The target was a MoaD/ThiS family protein from Desulfatirhabdium butyrativorans.

Target sequence: MQITIEFLGLTSLSKALGKSILAELTDNSSVSDMIRWLVARHGKKTSDSLLDSTGQVDDTIQVIVNDEGFLRRDLWPDRLLKNGDTVKLMLLVGGG

Starting binder: EEEEEKEEEEAEEEEEERKELFRKVLKLYEIFDDIMEKIDDYLYKAMESGKMSDEEIKIILKIYNMIKGYIQGYLQHLFRYIMRFQQ

Co-folded model of the target and the binder:
């Protein structure tokens, strides 16, 4: 299946990959699977932009599927994607 | 009963309003992101021109980054406000 991945506020990553890319994922892939796909294909630039020092997705990274709202992090492994979905990865920095 | 049906209808309307507000704030963030990219480009060109001292560059970047942080912080608060009524 094919989805669109968009980057918001992730300047280093969007300069390297473009603001919008297409991802070819296996059917029944989750949001977590998509993130793993993205990290695996684009190496250090992607891991530096998305992952913290422990190798987990940084707390400042938000996921939005089809502009419907922020997807809670504990739901990422269970949210299945469909062909034609748009997933936005947003850097949202705040004082706390 | 009629009161229960009215309450369900009001809840559905409120949820649609929240989704609409989320999309508007998301659009604002996208616009802000584009503007900041353009300002970054202008500042980069100004710094490469050699017309600014090292002190001037440091001060301008500090002020610019502080303003950018304030705006991003306000957008984050708007997102948190929207999501608070969903929990």
């Amino acid at each position: 299946m094919q989805i669109t991945i968009e980057f918001l506020g992730l300047t280093s990553l969007s300069k390297a990959l473009g603001k919008s890319i297409l991802a070819e994922l296996t059917d029944n892939s989750s949001v977590s699977d998509m993130i793993r796909w993205l990290v695996a294909r684009h190496g250090k630039k992607t891991s530096d932009s998305l992952l913290d020092s422990t190798g987990q997705v940084d707390d400042t990274i938000q996921v939005i599927v089809n502009d419907e709202g922020f997807l809670r992090r504990d739901l990422w492994p269970d949210r299945l994607l469909k062909n034609g979905d748009t997933v936005k990865l947003m850097l949202l920095v705040g004082g706390g | 009963e009629e009161e229960e049906e009215k309450e369900e209808e009001e809840a559905e309307e409120e949820e649609e309003e929240r989704k609409e507000l989320f999309r508007k704030v998301l659009k604002l963030y996208e616009i802000f992101d584009d503007i900041m990219e353009k300002i970054d480009d202008y500042l980069y060109k100004a710094m490469e021109s050699g017309k600014m001292s090292d002190e001037e560059i440091k001060i301008i970047l500090k002020i610019y980054n502080m303003i950018k942080g304030y705006i991003q912080g306000y957008l984050q608060h708007l997102f948190r406000y929207i999501m608070r009524f969903q929990q």

All structures and binding changes described here are computational predictions, not experimental observations.

The first step made the edits G69->N and R80->F in the binder's second helix, where neither residue had a steady hold on the target. The predicted effect was positive, and this design became the baseline. Neither new side chain made steady contact either, so the contacts did not explain the gain.

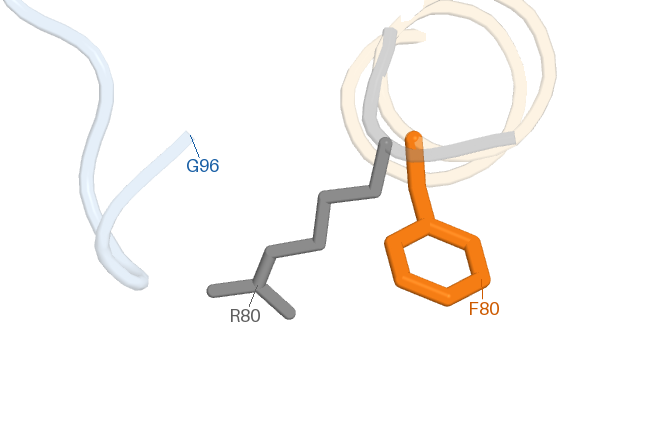
R80->F with target G96; the old side chain is gray, the new one orange and the target's residues blue. In every panel, a dashed line is a polar contact in that particular model; the text counts only contacts that most of the models share.

Next came Y29->F and E37->L in the first helix. Y29 had rested against target L8 and M90 and hydrogen-bonded to the L91 backbone, while E37 had formed a salt bridge with target K19. Predicted binding hardly changed, and the baseline stayed. F29 kept the packing without the hydrogen bond, L37 met target T11, S14 and K19, and binder D33 and D40 gained salt bridges. The edits may have been neutral or may have cancelled out.

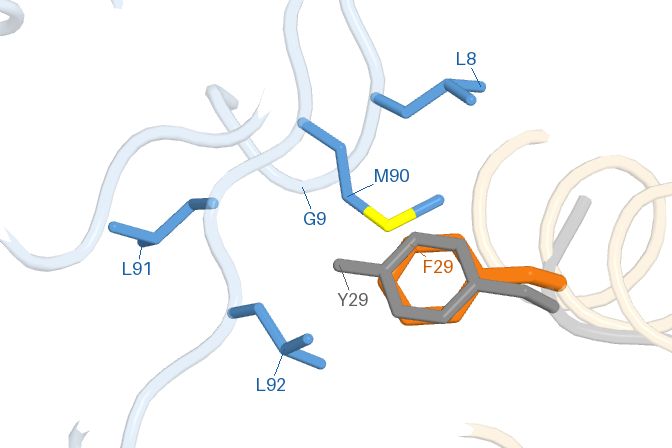
Y29->F among target L8, M90 and L91.

The third step combined K19->M, F22->W and E37->L. Binder K19 had grazed target E68, F22 had covered target I64 and the loop from D67 to F70, and E37 had paired with the target's own K19. This variant was expected to be a stronger binder, and all three edits were carried forward. W22 covered much the same patch, M19 only skimmed the loop, and L37 again lay against target T11, S14 and K19. Binder R23 gained a hydrogen bond to the target's D67 backbone, and binder D40 a salt bridge to target K15. The larger ring and the leucine plausibly buried more surface, though no edit was isolated.

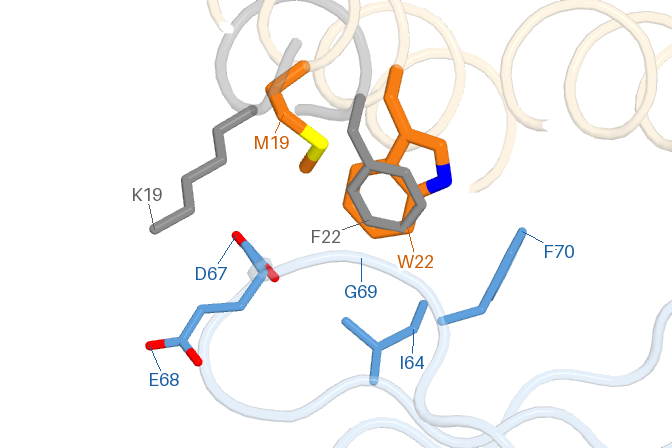
F22->W and K19->M beside target I64 and D67 to F70.

K68->G and F79->E followed. K68 had only brushed target T11, whereas F79 had nestled against target F70, M90 and L92. The pair was expected to hurt badly. E79 reached the target's F70 backbone but left M90 and L92, and binder W22 lost its packing against target I64 and D67. A carboxylate probably suited this greasy patch poorly.

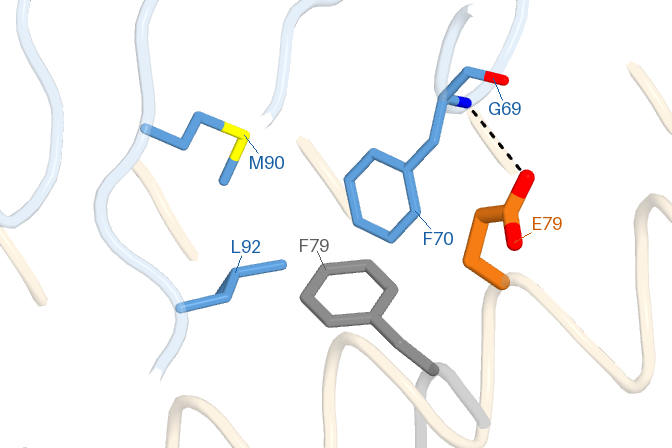
F79->E with target F70, M90 and L92.

The fifth step paired L26->N with K68->Y; the leucine had leaned on target D67, and the lysine had been just within reach of target T11. The predicted effect was strongly negative. The binder could not be placed reliably, leaving no new contacts to read. Losing a nonpolar side chain one turn from binder W22 was one possible cause.

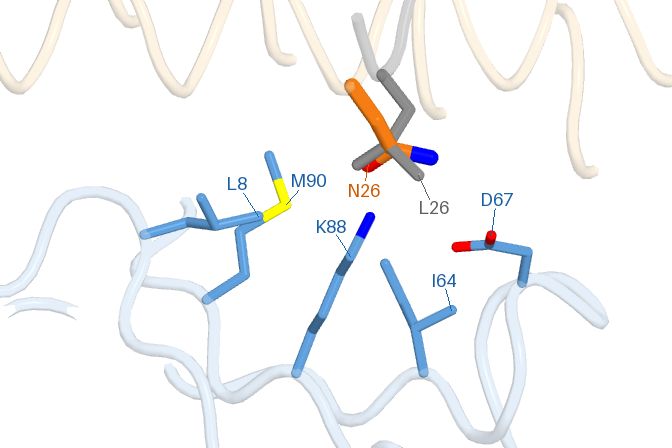
L26->N near target I64, D67 and M90.

W22->M and K68->E replaced the ring lying across target I64, D67, G69 and F70 and reversed a charge near target T11. The result was expected to be a much weaker binder. Its position on the target was uncertain, but a flexible methionine may have been a poor substitute for the broad indole face.

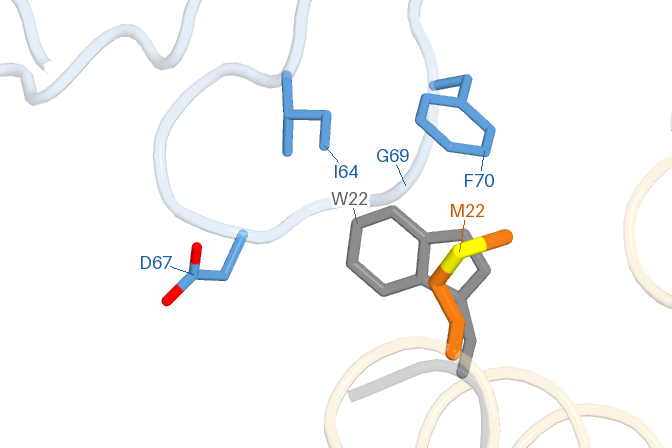
W22->M with target I64, D67, G69 and F70.

The seventh step made Y29->E and E30->Q. Y29 had contacted target L8, G9, M90 and the L91 backbone; E30 had touched target L8 and bridged to K88, close to the like charge of E6. These edits were expected to hurt severely. No dependable arrangement emerged, perhaps because a charge had replaced the ring facing target L8 and M90.

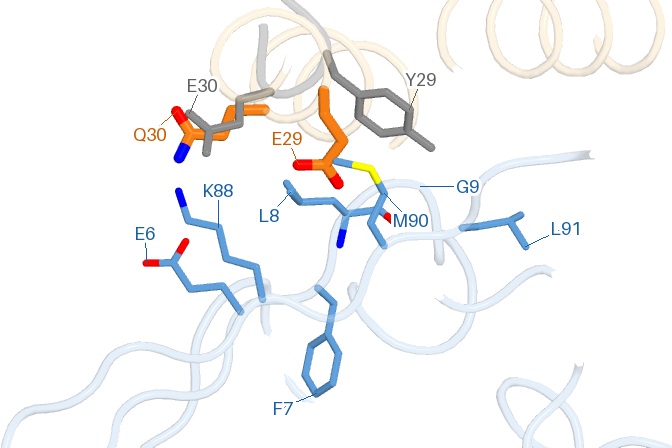
Y29->E and E30->Q, laid onto the earlier design's pose, with target E6, L8, K88 and M90.

Then came L26->P, L37->G and H77->R. L26 had touched target D67, L37 had covered target T11, S14 and K19, and H77 had grazed target G96. The predicted effect was large and negative. The complex was too uncertain to interpret, although proline and glycine both tend to destabilize helices, and here both fell in the first helix.

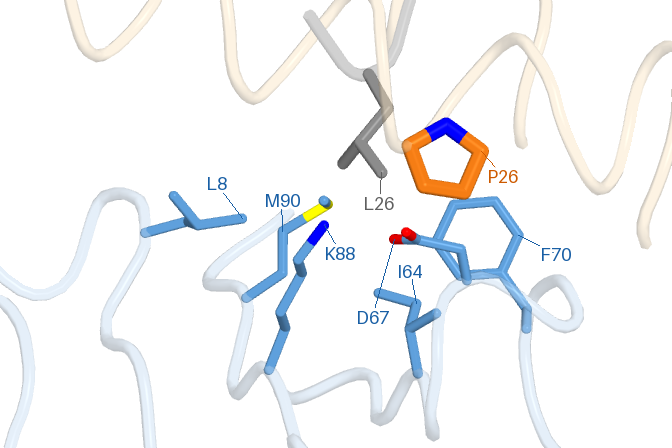
L26->P near target L8, I64 and D67.

D33->G and F79->Y altered both helices. D33 had touched target L8 and hydrogen-bonded to the G9 backbone, and F79 had sat against target F70, M90 and L92. This design was expected to be a far weaker binder than the baseline. It had no trustworthy placement; the lost hydrogen bond, a looser helix or a hydroxyl in a nonpolar patch could each have contributed.

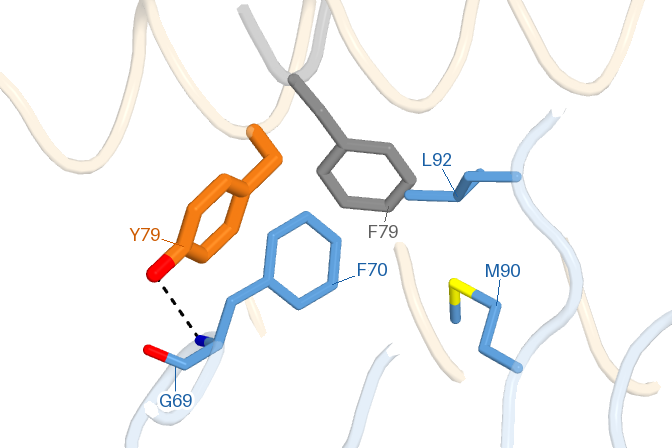
F79->Y among target F70, M90 and L92.

In the tenth step, E8->N changed a residue with no steady target contact, and M83->Q one that had rested on target F70. The predicted effect was neutral, and neither edit was kept. Neither new residue held a steady contact, suggesting that the methionine's packing was dispensable.

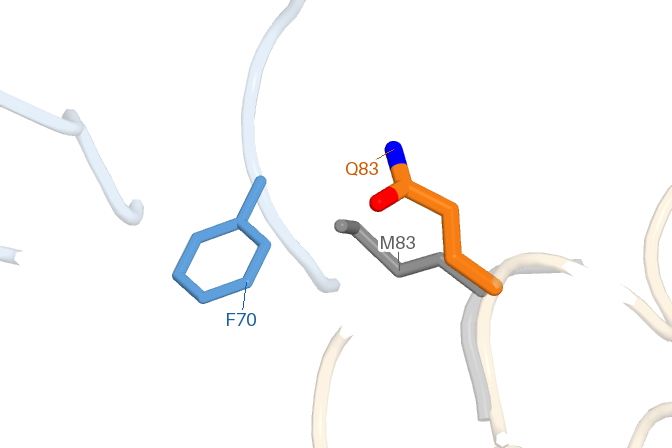
M83->Q beside target F70.

W22->N, Q76->N and M83->G came together. W22 had covered target I64 and the nearby loop, M83 had touched target F70, and Q76 had lain along target L92 and G94, hydrogen-bonding to the V93 and G94 backbone. The combination was expected to hurt greatly. No reliable complex was obtained, plausibly because shortening all three side chains removed too much interface.

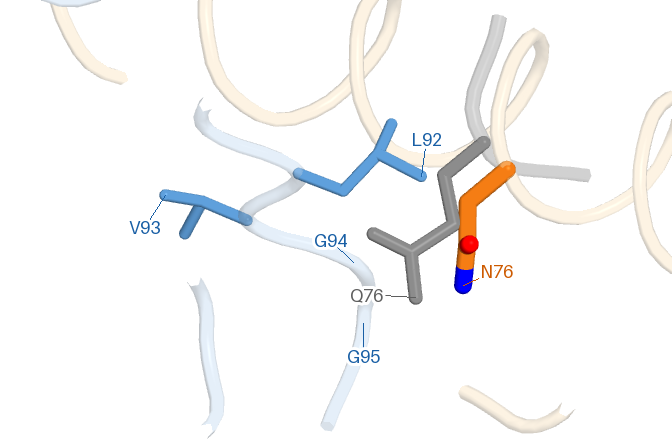
Q76->N with target L92 to G95.

The twelfth step tried Y29->F with D33->E. Both old residues had touched target L8, with Y29 bonded to the target backbone at L91 and D33 at G9. The predicted effect was sharply negative. F29 still met target L8 and M90, but E33 only skimmed G9 and S14, and binder L37 and Q76 lost contacts too. Since Y29->F had been tolerated alongside E37->L, suspicion fell on the longer acid, though the hydroxyl may also have mattered.

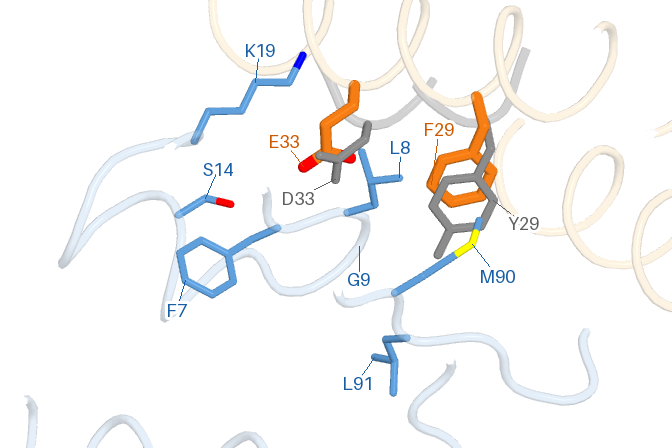
Y29->F and D33->E with target L8, G9, M90 and L91.

R23->F, E30->D and D33->E each changed a polar contact: R23 had bonded to the target's D67 backbone, E30 to its K88 side chain and D33 to its G9 backbone. A much weaker binder was expected. With no credible placement, the cause stayed open, but phenylalanine cannot supply arginine's hydrogen bond, and resizing the acids may have misaligned theirs.

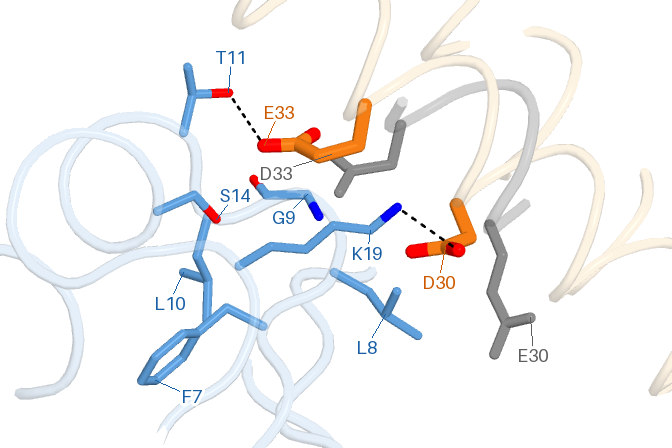
D33->E and E30->D near target L8, G9 and K19.

E30->M and D40->Y removed the acids that had paired with target K88 and K15, respectively. Binding was expected to stay about the same, so the baseline stood. M30 lay against target L8 and K88, Y40 against target T11 and K15, and binder D41 took over the K15 salt bridge. Packing and a neighbouring acid apparently compensated for the lost charges.

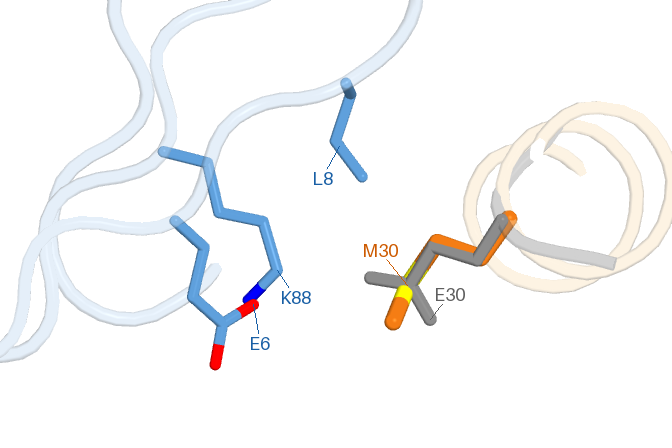
E30->M with target E6, L8 and K88.

The fifteenth step made W22->Q, L26->I and Q76->E. W22 and L26 had shared the target loop around D67, while Q76 had held target L92 to G94. The predicted effect was heavily negative. Q22 retained only target F70, I26 met target I64, G69 and F70, and E76 lost the bond to target G94. Likely costs were the missing ring and a carboxylate that, unlike an amide, cannot donate hydrogen bonds.

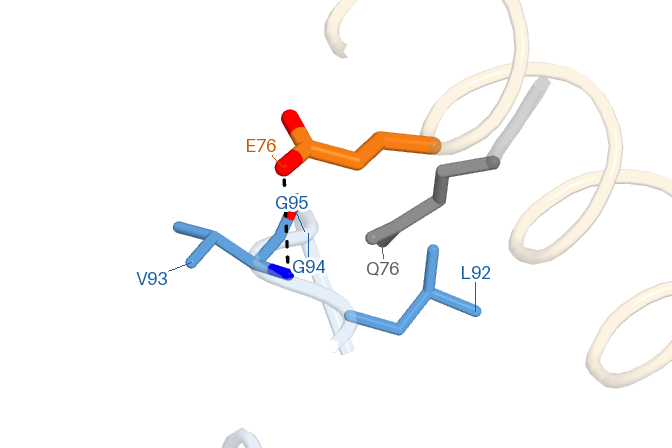
Q76->E alongside target L92, V93 and G94.

D33->E and Q76->M changed two residues that had gripped the target backbone, the first at G9 and the second at V93 and G94. They were expected to hurt. E33 kept its hydrogen bond but left target L8, while M76 kept the packing but made no backbone bonds. Both the aspartate's short reach and the glutamine's amide may have mattered.

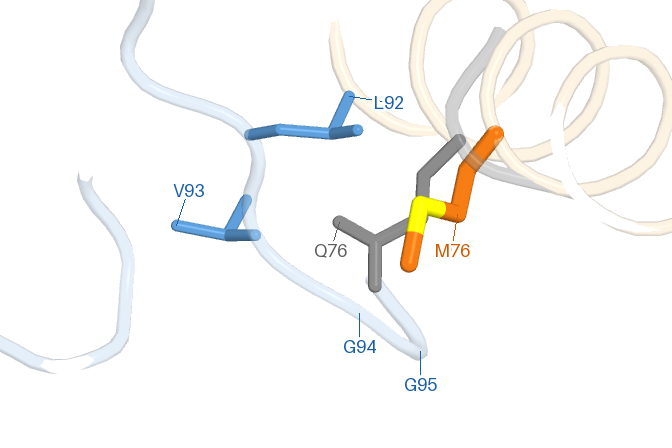
Q76->M with target L92 to G95.

F79->L and M83->Q edited two residues that had shared target F70, with F79 also reaching M90 and L92. The pair was expected to help and became the baseline. L79 touched only target F70, while Q83 met target G69 and F70 and hydrogen-bonded to the F70 backbone. Binder Q76 reached target M90, and binder Y29 lost its bond to target L91. Because M83->Q had brought no gain alongside E8->N, the smaller leucine may have let the second helix settle so that Q83 could engage.

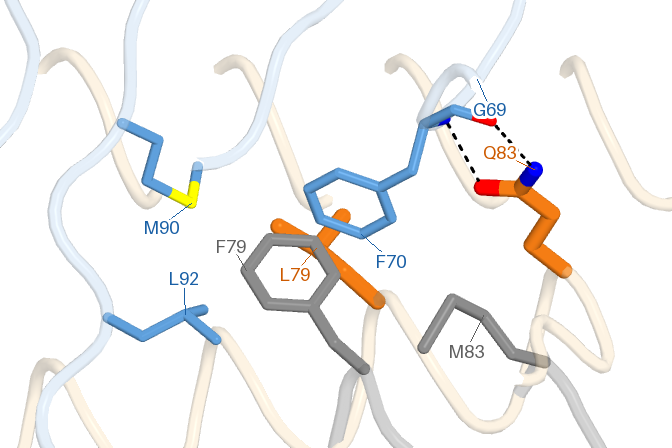
F79->L and M83->Q with target G69, F70, M90 and L92.

That design was the best overall and was expected to be a far stronger binder than the start. It carried K19->M, F22->W, E37->L, G69->N, F79->L, R80->F and M83->Q. By then, binder N69 touched target V93, and binder F80 lay against target Q62, F70 and L92.

Final binder: EEEEEKEEEEAEEEEEERMELWRKVLKLYEIFDDIMLKIDDYLYKAMESGKMSDEEIKIILKIYNMIKNYIQGYLQHLLFYIQRFQQ

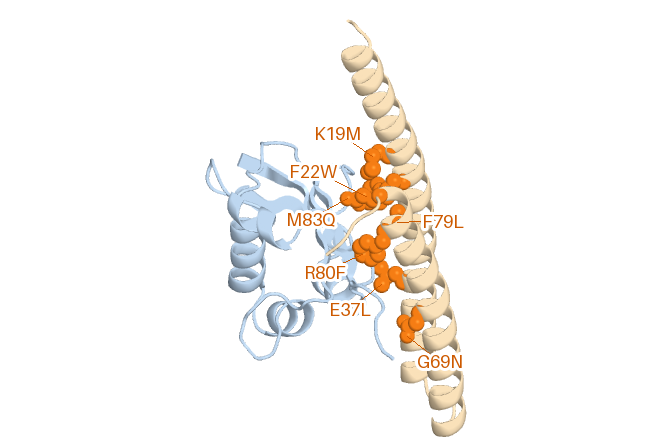
The final complex, with the target pale blue, the binder pale orange and side chains changed from the start as orange spheres.

For this target, the predictions favored nonpolar packing flanked by hydrogen bonds to exposed backbone, though edits always came in groups and individual roles remain inferences. On the binder's first helix, that meant tryptophan at 22 over target I64 and the D67 loop, leucines at 26 and 37, an aromatic ring at 29 against target L8 and M90, and arginine at 23 and a short aspartate at 33 for the target backbone. On the second, it meant leucine at 79 and phenylalanine at 80 around target F70, between backbone-binding glutamines at 76 and 83. The acids at binder positions 30 and 40 appeared replaceable by larger packing residues. The predictions disfavored designs with smaller side chains at 22, charge at 29, glutamate or tyrosine at 79, replacements for L26, D33 or Q76, or new glycines or prolines along the contact face.